Q: The target is a phosphomevalonate dehydratase small subunit-like domain-containing protein from Mesorhizobium, possibly just one domain of it. Its sequence is: MKGLEKSVLKRVGTFQLAGEALGSALVFSHALSFWGGIDVETGEIIDHSHPGLGQNVAGRILVMASGRGSSSSSSVLAEAIRRGTAPAGIILQRPDPILAVGAIVAEFLYDISMPLVVCDISGIVSGDRIAIGVGEDGGAIVSGI

The starting design, a 69-residue minibinder, is: MSEREERRRRIREFARRAREDPDVEIDEEQLDDVLEDARDEHPERYSPENERKARRRFRRLRRELRRAR

A model of the two together, with the target as the first chain:
């Protein structure tokens, strides 16, 4: 059977923190908390109540609708970025100031920019290969690859 | 209890409040706590210029979030 030709995903969004990233999507319907939900040394999801338990965020493009349901600590995200165990980028349906503070700290203290993007996340599924880039006007471009 | 432990307690308490009230705002004190925690872990990466840039970016972010509501 001939497979369907993949649609090229392309979304325009807004950066809470600008940057570029490439990775496979890890999509959840539940907010993921970096405080208590991620092992900062490994990137493994350790929240037993989260559907992603046992999966690893390191190097992935983390996609979730809400960051507001997260109890994440800005410090935990910043440290995960420094250690290389954070996602390669995060895409949210709605902005999250706690995650944004963590990303800002990592950018300016560690010179590591983990892009944090707000855009329409509908139709993105786990395993999709995603690129986050900077558009001509400074906006976020989220593309399938 | 040390100053670092108190600061980390404040960070955890703020994160809990932000989860319960989506309209709670992050203020400069929360950014200060995160920067100081990172400085304690990696003092060689800290500079007043980098702190000032982070604060400017944070204020811009906060303005953008207010407009989006």
């Amino acid at each position: 059977m001939k497979g369907l030709e993949k649609s090229v995903l392309k979304r325009v969004g807004t950066f809470q923190l600008a940057g570029e990233a490439l990775g496979s999507a890890l999509v959840f319907s539940h907010a993921l908390s970096f405080w208590g939900g991620i092992d900062v040394e490994t990137g493994e999801i350790i929240d037993h109540s989260h559907p992603g338990l046992g999966q690893n965020v390191a190097g992935r493009i983390l996609v979730m609708a809400s960051g507001r349901g997260s109890s994440s600590s800005s410090s935990v995200l910043a440290e995960a970025i420094r250690r290389g165990t954070a996602p390669a980028g995060i895409i949210l349906q709605r902005p999250d100031p706690i995650l944004a503070v963590g990303a800002i700290v990592a950018e300016f203290l560690y010179d590591i920019s983990m892009p944090l993007v707000v855009c329409d996340i509908s139709g993105i599924v786990s395993g999709d290969r995603i690129a986050i880039g900077v558009g001509e006007d400074g906006g976020a471009i989220v593309s399938g690859i | 209890m040390s100053e670092r432990e108190e600061r980390r307690r404040r960070i955890r308490e703020f994160a809990r409040r932000a989860r319960e009230d989506p309209d709670v705002e992050i203020d400069e004190e929360q950014l200060d706590d995160v920067l100081e925690d990172a400085r304690d872990e990696h003092p060689e990466r800290y500079s007043p210029e980098n702190e000032r840039k982070a604060r400017r970016r944070f204020r811009r972010l906060r303005r953008e979030l207010r407009r989006a509501r």

Where does it sit?

A: Its three helices and their loops meet a largely hydrophobic helical stretch of the target, from Pro97 to Tyr110, along with nearby Gln16 and a serine-rich segment around Ser74. All structures and binding outcomes here are computed, so experiments might show something different. Each trial mutates the binder and is compared with the template, the best design so far.

Q: The first trial is p.Leu35Phe/p.Ala38Glu/p.Leu61Ala. Leu35 rests against target Val105 and Leu109, Ala38 grazes those and Tyr110, and Leu61 meets target Ala100. What is the predicted net effect on binding?

A: A net loss, with no reliable placement on the target. All three mutations alter the size or charge of hydrophobic side chains, and their effects can't be separated.

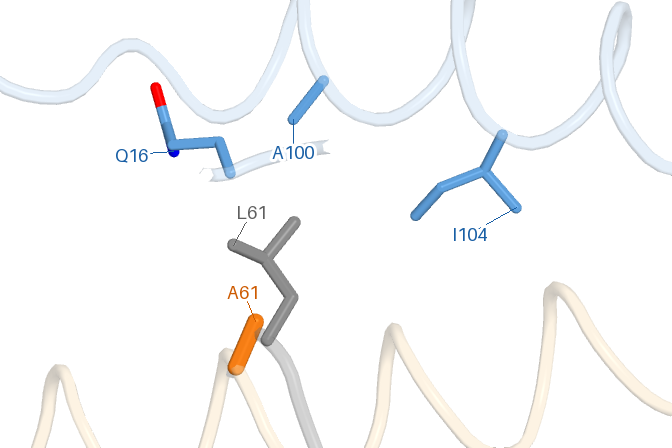
Binder p.Leu61Ala, overlaid on the earlier pose, near target Gln16, Ala100 and Ile104, with the old side chain gray, the new one orange and target residues blue. Only one of the repeated predictions is pictured each time, with dashes for its possible hydrogen bonds; the text goes by what most predictions agree on, which may be fewer bonds.

Q: Take p.Leu35Phe alone, at that contact with target Val105 and Leu109. Does predicted binding rise?

A: No, it falls sharply, and the pose is again uncertain. A broad, rigid ring probably fits poorly where leucine sits.

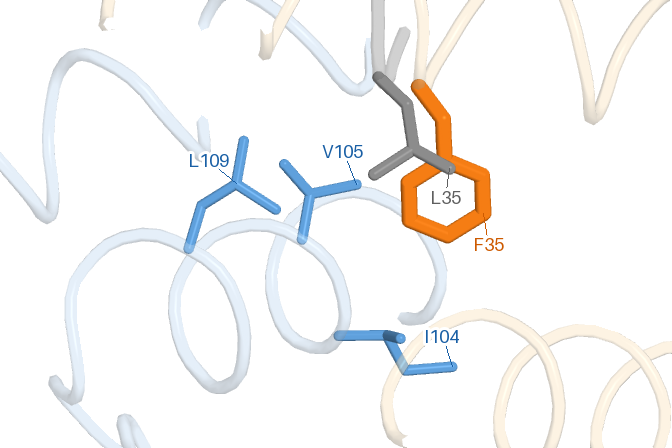
Binder p.Leu35Phe, overlaid on the earlier pose, near target Ile104, Val105 and Leu109.

Q: In p.Asp21Asn/p.Ala38Phe/p.Ala54Glu, Asp21 skims target Arg68, Ala38 skims target Val105, Leu109 and Tyr110, and Ala54 lies against target Phe108. Would this variant be expected to lose grip?

A: Yes, its grip would loosen, leaving no dependable pose. Crowding at position 38 or a charge beside target Phe108 could be responsible, but neither is isolated.

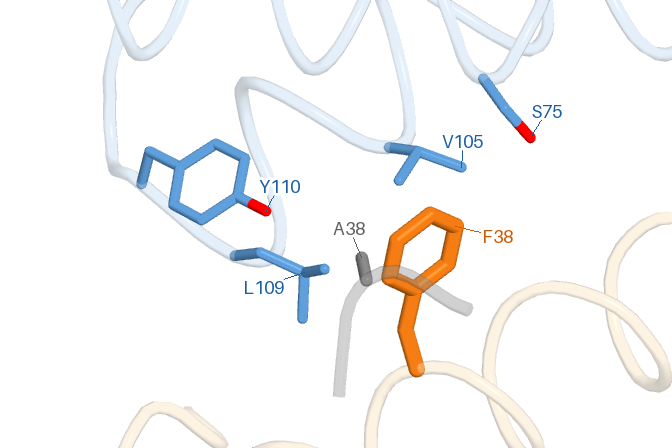
Binder p.Ala38Phe near target Ser75, Val105, Leu109 and Tyr110.

Q: Next is p.Arg12Leu/p.Leu35Ile/p.Arg57Val. Arg12 touches target Trp35, and Leu35 target Val105 and Leu109. Arg57 hydrogen-bonds to the target's Gln16 backbone and lies along its Ile104 and Phe108. Is this a stronger or weaker predicted binder?

A: Weaker, with an unresolved pose. Valine lacks both arginine's reach and its hydrogen-bonding group, though the other mutations may also contribute.

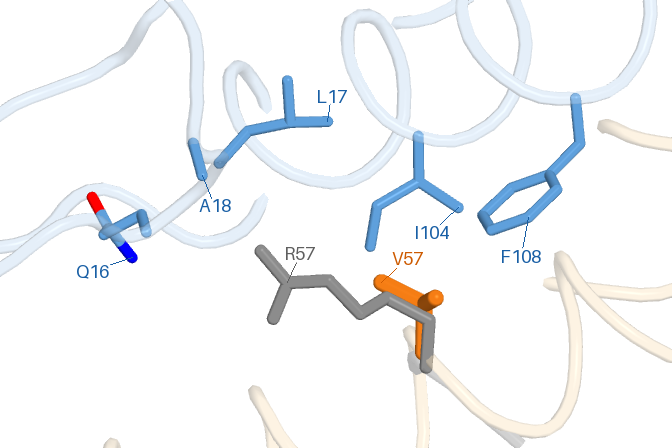
Binder p.Arg57Val, overlaid on the earlier pose, near target Gln16, Leu17, Ile104 and Phe108.

Q: In p.Gln30Tyr/p.Arg45Phe/p.Ser47Lys, neither Gln30 nor Ser47 has a lasting target contact. Arg45 leans on target Tyr110 and hydrogen-bonds to the backbone there and at Leu109. How does modelled binding change overall?

A: It shows a large gain, and this becomes the template. Tyr30 hydrogen-bonds to target Ser74 and nestles against Ile98 and Val101. Phe45 gives up the hydrogen bonds but covers target Leu109 and Tyr110, while Lys47 stays clear. Binder Ala15 replaces Phe14 against target Ile98, and binder Arg19 bonds to the target's Gly67 backbone. The rings plausibly help by burying hydrophobic surface, though no single mutation can take the credit.

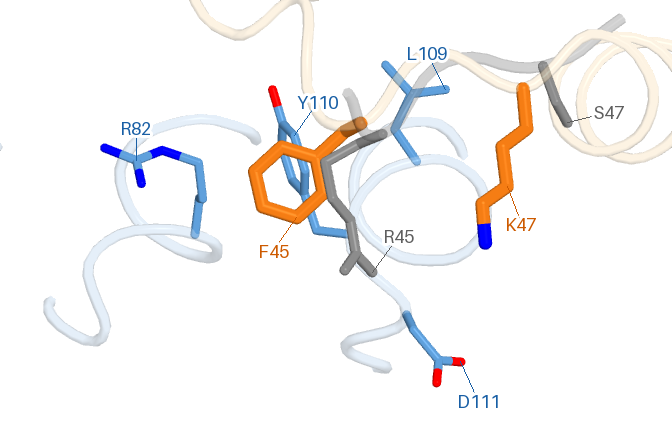
Binder p.Arg45Phe/p.Ser47Lys near target Arg82, Leu109, Tyr110 and Asp111.

Q: Now p.Val34Tyr/p.Leu61Phe/p.Glu64Ala. Val34 meets target Ser74, Val101 and Val105, Leu61 now touches target Ala100 and Ile104, and Glu64 brushes target Phe15. Does computed binding go up?

A: No, it drops steeply. Tyr34 keeps valine's partners and adds hydrogen bonds to target Ser75, Phe61 retains only target Ile104, and Ala64 makes no stable contact. The pose shifts, and binder Tyr30 loses its bond to target Ser74. The larger rings may push the binder out of position.

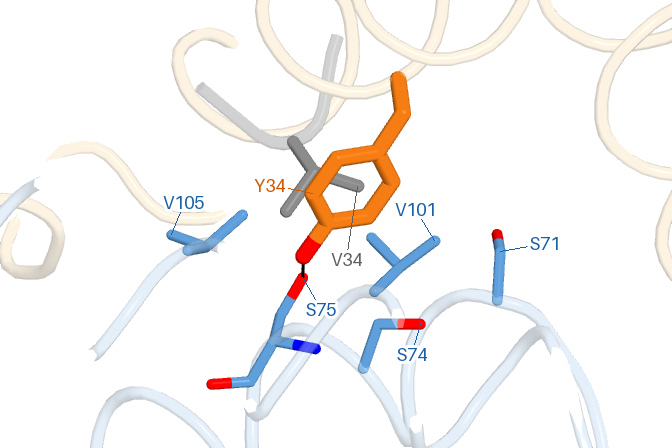
Binder p.Val34Tyr near target Ser71, Ser74, Ser75, Val101 and Val105.

Q: Lys53 lies against target Phe108. Would p.Lys53Arg loosen the predicted grip?

A: No, it stays about the same, and the template is unchanged. Arg53 keeps that contact, presumably because either long, positive side chain can lie along the ring.

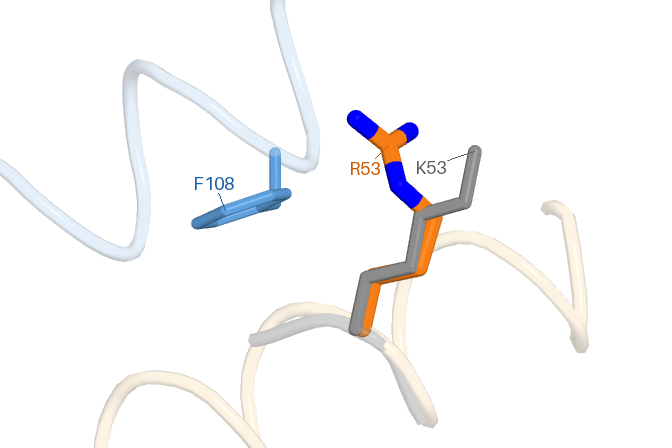
Binder p.Lys53Arg beside target Phe108.

Q: Consider p.Arg19Glu/p.Val34Tyr/p.Lys53Arg. Arg19 forms a salt bridge with target Asp96, hydrogen-bonds to target Ser70 and the Gly67 backbone, and touches Ile98. Val34 meets target Ser74, Val101 and Val105, and Lys53 target Phe108. Stronger or weaker, by prediction?

A: Much weaker, with no trustworthy pose. Glu19 could repel target Asp96, and Tyr34 may crowd the interface. Since p.Lys53Arg is neutral alone, suspicion falls on those two.

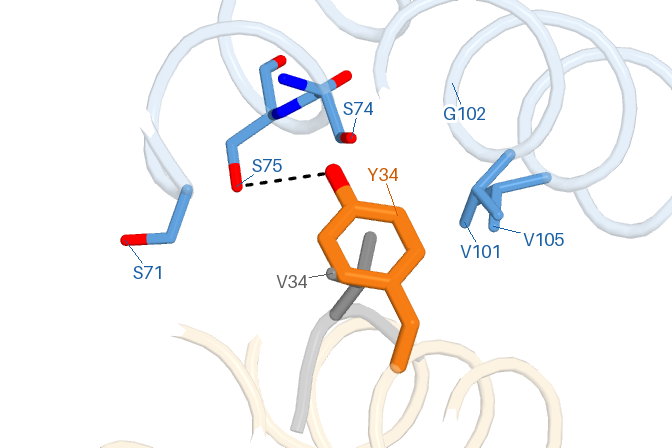
Binder p.Val34Tyr near target Ser71, Ser74, Ser75, Val101, Gly102 and Val105.

Q: Ala18 now only grazes target Ile98. What net effect is expected from p.Ala18Val?

A: A gain in binding, so Val18 joins the template. It contacts both Pro97 and Ile98 of the target, although binder Ile26 loses touch with target Val101. Two extra methyl groups probably fill a small hydrophobic gap.

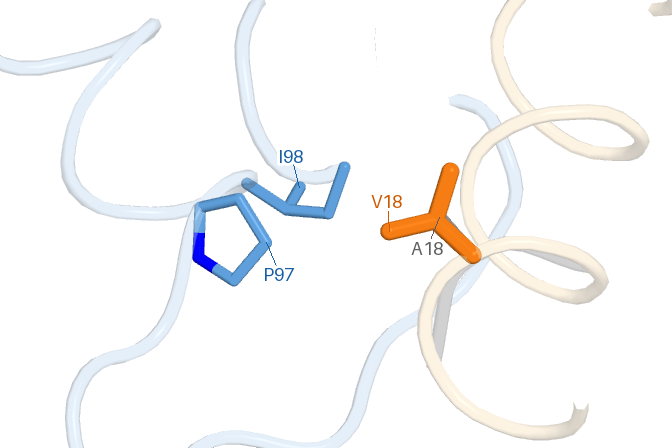
Binder p.Ala18Val beside target Pro97 and Ile98.

Q: Glu13, in the first helix, has no persistent target contact. Does p.Glu13Gly raise predicted binding?

A: No, it stays roughly flat, and the template stands. Gly13 makes no lasting contact either, so the interface likely depends little on this side chain.

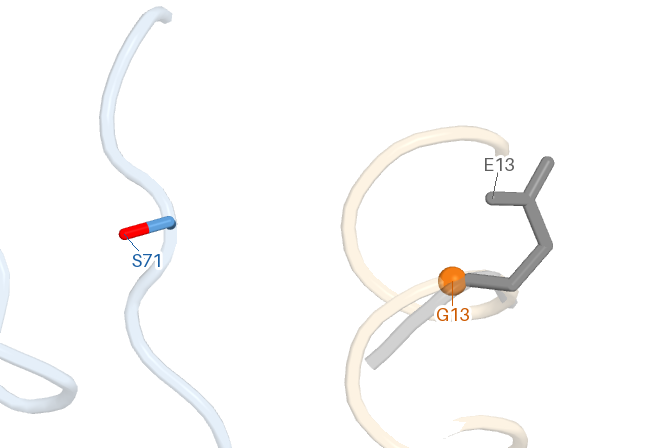
Binder p.Glu13Gly with target Ser71.

Q: Leu35 still rests against target Val105 and Leu109. Would p.Leu35Tyr cost grip in the model?

A: Yes, a great deal. Tyr35 keeps both partners, but hydrogen bonds vanish elsewhere, from binder Arg19 to target Gly67 and from binder Asp37 to target Ser75. As with phenylalanine, the ring seems too bulky and may disturb how the binder sits.

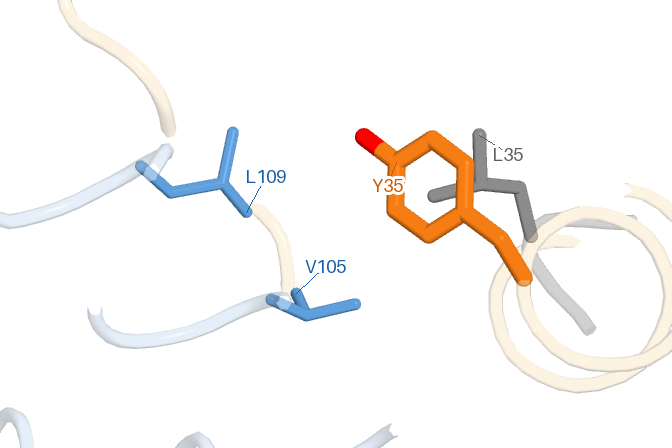
Binder p.Leu35Tyr beside target Val105 and Leu109, with the old binder overlaid on the new pose.

Q: In p.Asn50Gln/p.Phe58Met/p.Leu61Met, Asn50 touches target Phe108 and hydrogen-bonds to its backbone, Phe58 meets target Val101, and Leu61 target Ala100 and Ile104. Is the modelled binding stronger or weaker?

A: Far weaker. Gln50 loses the hydrogen bond, and Met58 leaves target Val101 and only skims Ile104. Met61 keeps leucine's partners and adds target Pro97, which binder Val18 loses. Flexible methionines may fill this hydrophobic area less firmly, but the mutations aren't separated.

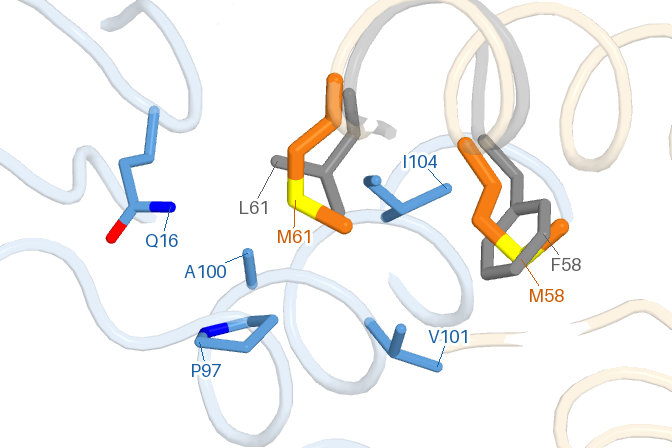
Binder p.Phe58Met/p.Leu61Met near target Gln16, Pro97, Ala100, Val101 and Ile104.

Q: Then p.Leu31Pro/p.Phe45Tyr/p.Lys53Arg. Leu31 brushes target Val101 and Val105, Phe45 now rests on target Tyr110, and Lys53 on target Phe108. What is the computed net effect?

A: A large loss. Pro31 meets target Val101, Tyr45 adds target Arg82 and Leu109, and Arg53 keeps its contact. However, binder Ala15, Val18 and Arg19 each lose a contact. Proline may distort the second helix, since it cannot donate a backbone hydrogen bond, though Tyr45 isn't ruled out.

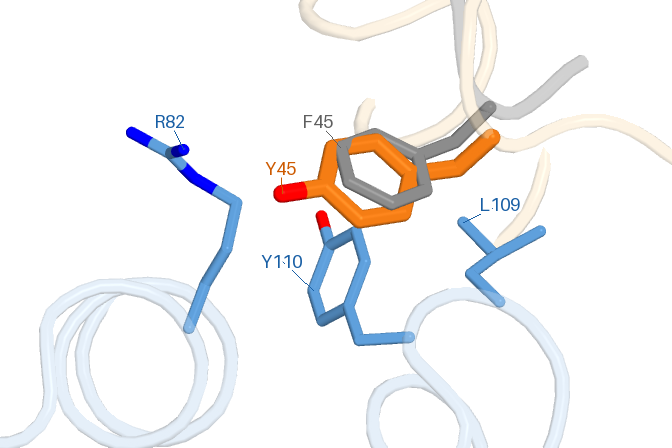
Binder p.Phe45Tyr near target Arg82, Leu109 and Tyr110.

Q: Ala54 sits against target Phe108. Is binding predicted to rise with p.Ala54Val?

A: No, it stays about level, so the template keeps alanine. Val54 touches target Val105 as well as Phe108. There seems to be room for a small hydrophobic side chain, but the added contact brings no clear benefit.

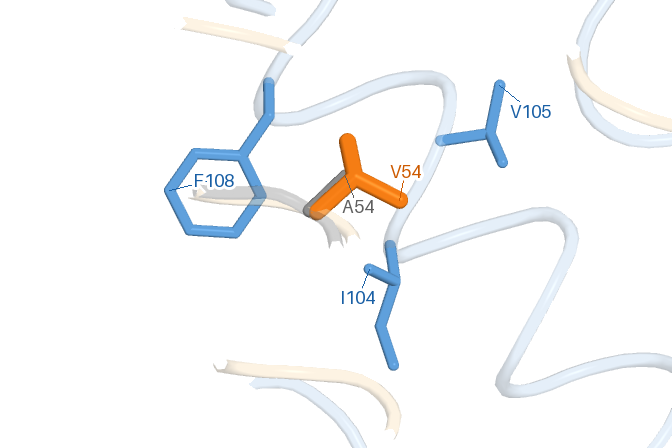
Binder p.Ala54Val near target Ile104, Val105 and Phe108.

Q: In p.Ala15Glu/p.Phe45Leu/p.Asn50Gln, Ala15 touches target Ile98, Phe45 target Tyr110, and Asn50 bonds to the target's Phe108 backbone. Would the expected grip slacken?

A: No, it is about the same, and the template stays. Glu15 keeps target Ile98 and hydrogen-bonds to Ser73 and the Ser74 backbone. Leu45 still meets target Tyr110, Gln50 loses its bond, and binder Val18 slips off target Pro97. Gains and losses may cancel. The result also suggests that Gln50 alone doesn't explain the drop seen with the methionines.

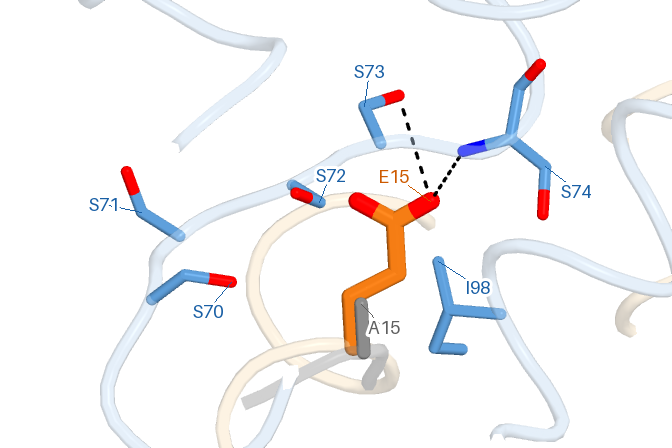
Binder p.Ala15Glu near target Ser70 through Ser74 and Ile98.

Q: Leu61 lies against target Ala100 and Ile104. Is p.Leu61Lys predicted to bind more strongly or more weakly?

A: Much more weakly, and no pose can be trusted. Burying a charge against these hydrophobic residues is probably costly. Alanine, phenylalanine and methionine here also appear only in weaker variants, albeit with other mutations, so leucine's shape may matter too.

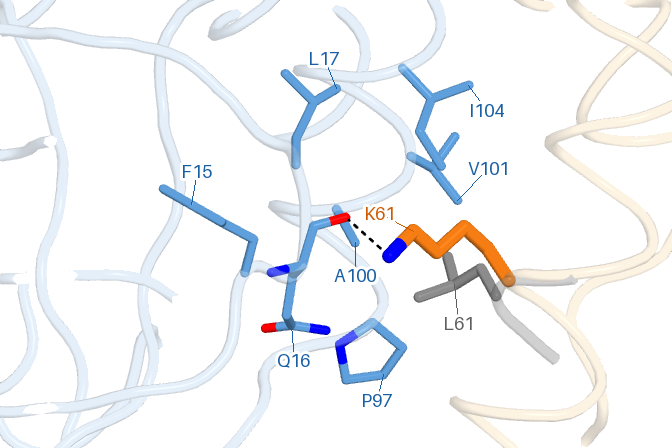
Binder p.Leu61Lys near target Phe15, Gln16, Leu17, Pro97, Ala100, Val101 and Ile104.

Q: Which design comes out best overall?

A: The one carrying p.Ala18Val/p.Gln30Tyr/p.Arg45Phe/p.Ser47Lys, predicted to bind far better than the start, with a confidently modelled interface. Its sequence is: MSEREERRRRIREFARRVREDPDVEIDEEYLDDVLEDARDEHPEFYKPENERKARRRFRRLRRELRRAR

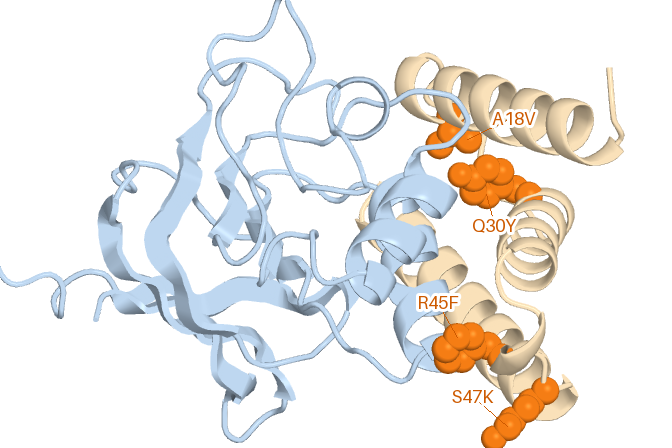
The final complex, with the target pale blue, the binder pale orange and side chains that differ from the start as orange spheres.

Q: What does this target want from a binder?

A: The predictions favor closely fitted hydrophobic side chains along the target's Pro97 to Tyr110 stretch. On the binder, that means valine at 18 against target Pro97 and Ile98, leucine at 35 against target Val105 and Leu109, and leucine at 61 against target Ala100 and Ile104. Binder Val34 and Phe58 cover target Val101. Tyrosine at 30 and phenylalanine at 45 are favored as part of a joint change, and leucine may also serve at 45.

Around that patch, the best model has polar links: binder Arg19 to target Asp96 and Gly67, Tyr30 to target Ser74, Asp37 to target Ser75, His42 to target Glu79 and Arg82, and Arg57 to the target's Gln16 backbone. Binder positions 13, 53 and 54 tolerate glycine, arginine and valine respectively.

The clearest things to avoid are aromatic rings at binder position 35 and lysine at 61. Tyrosine at 34, glutamate at 19, proline at 31, and bulk or charge at 38 also look unfavorable, though only from combined mutations. Extra contacts alone don't improve predicted binding, and they seem to help most when the rest of the binder stays well seated.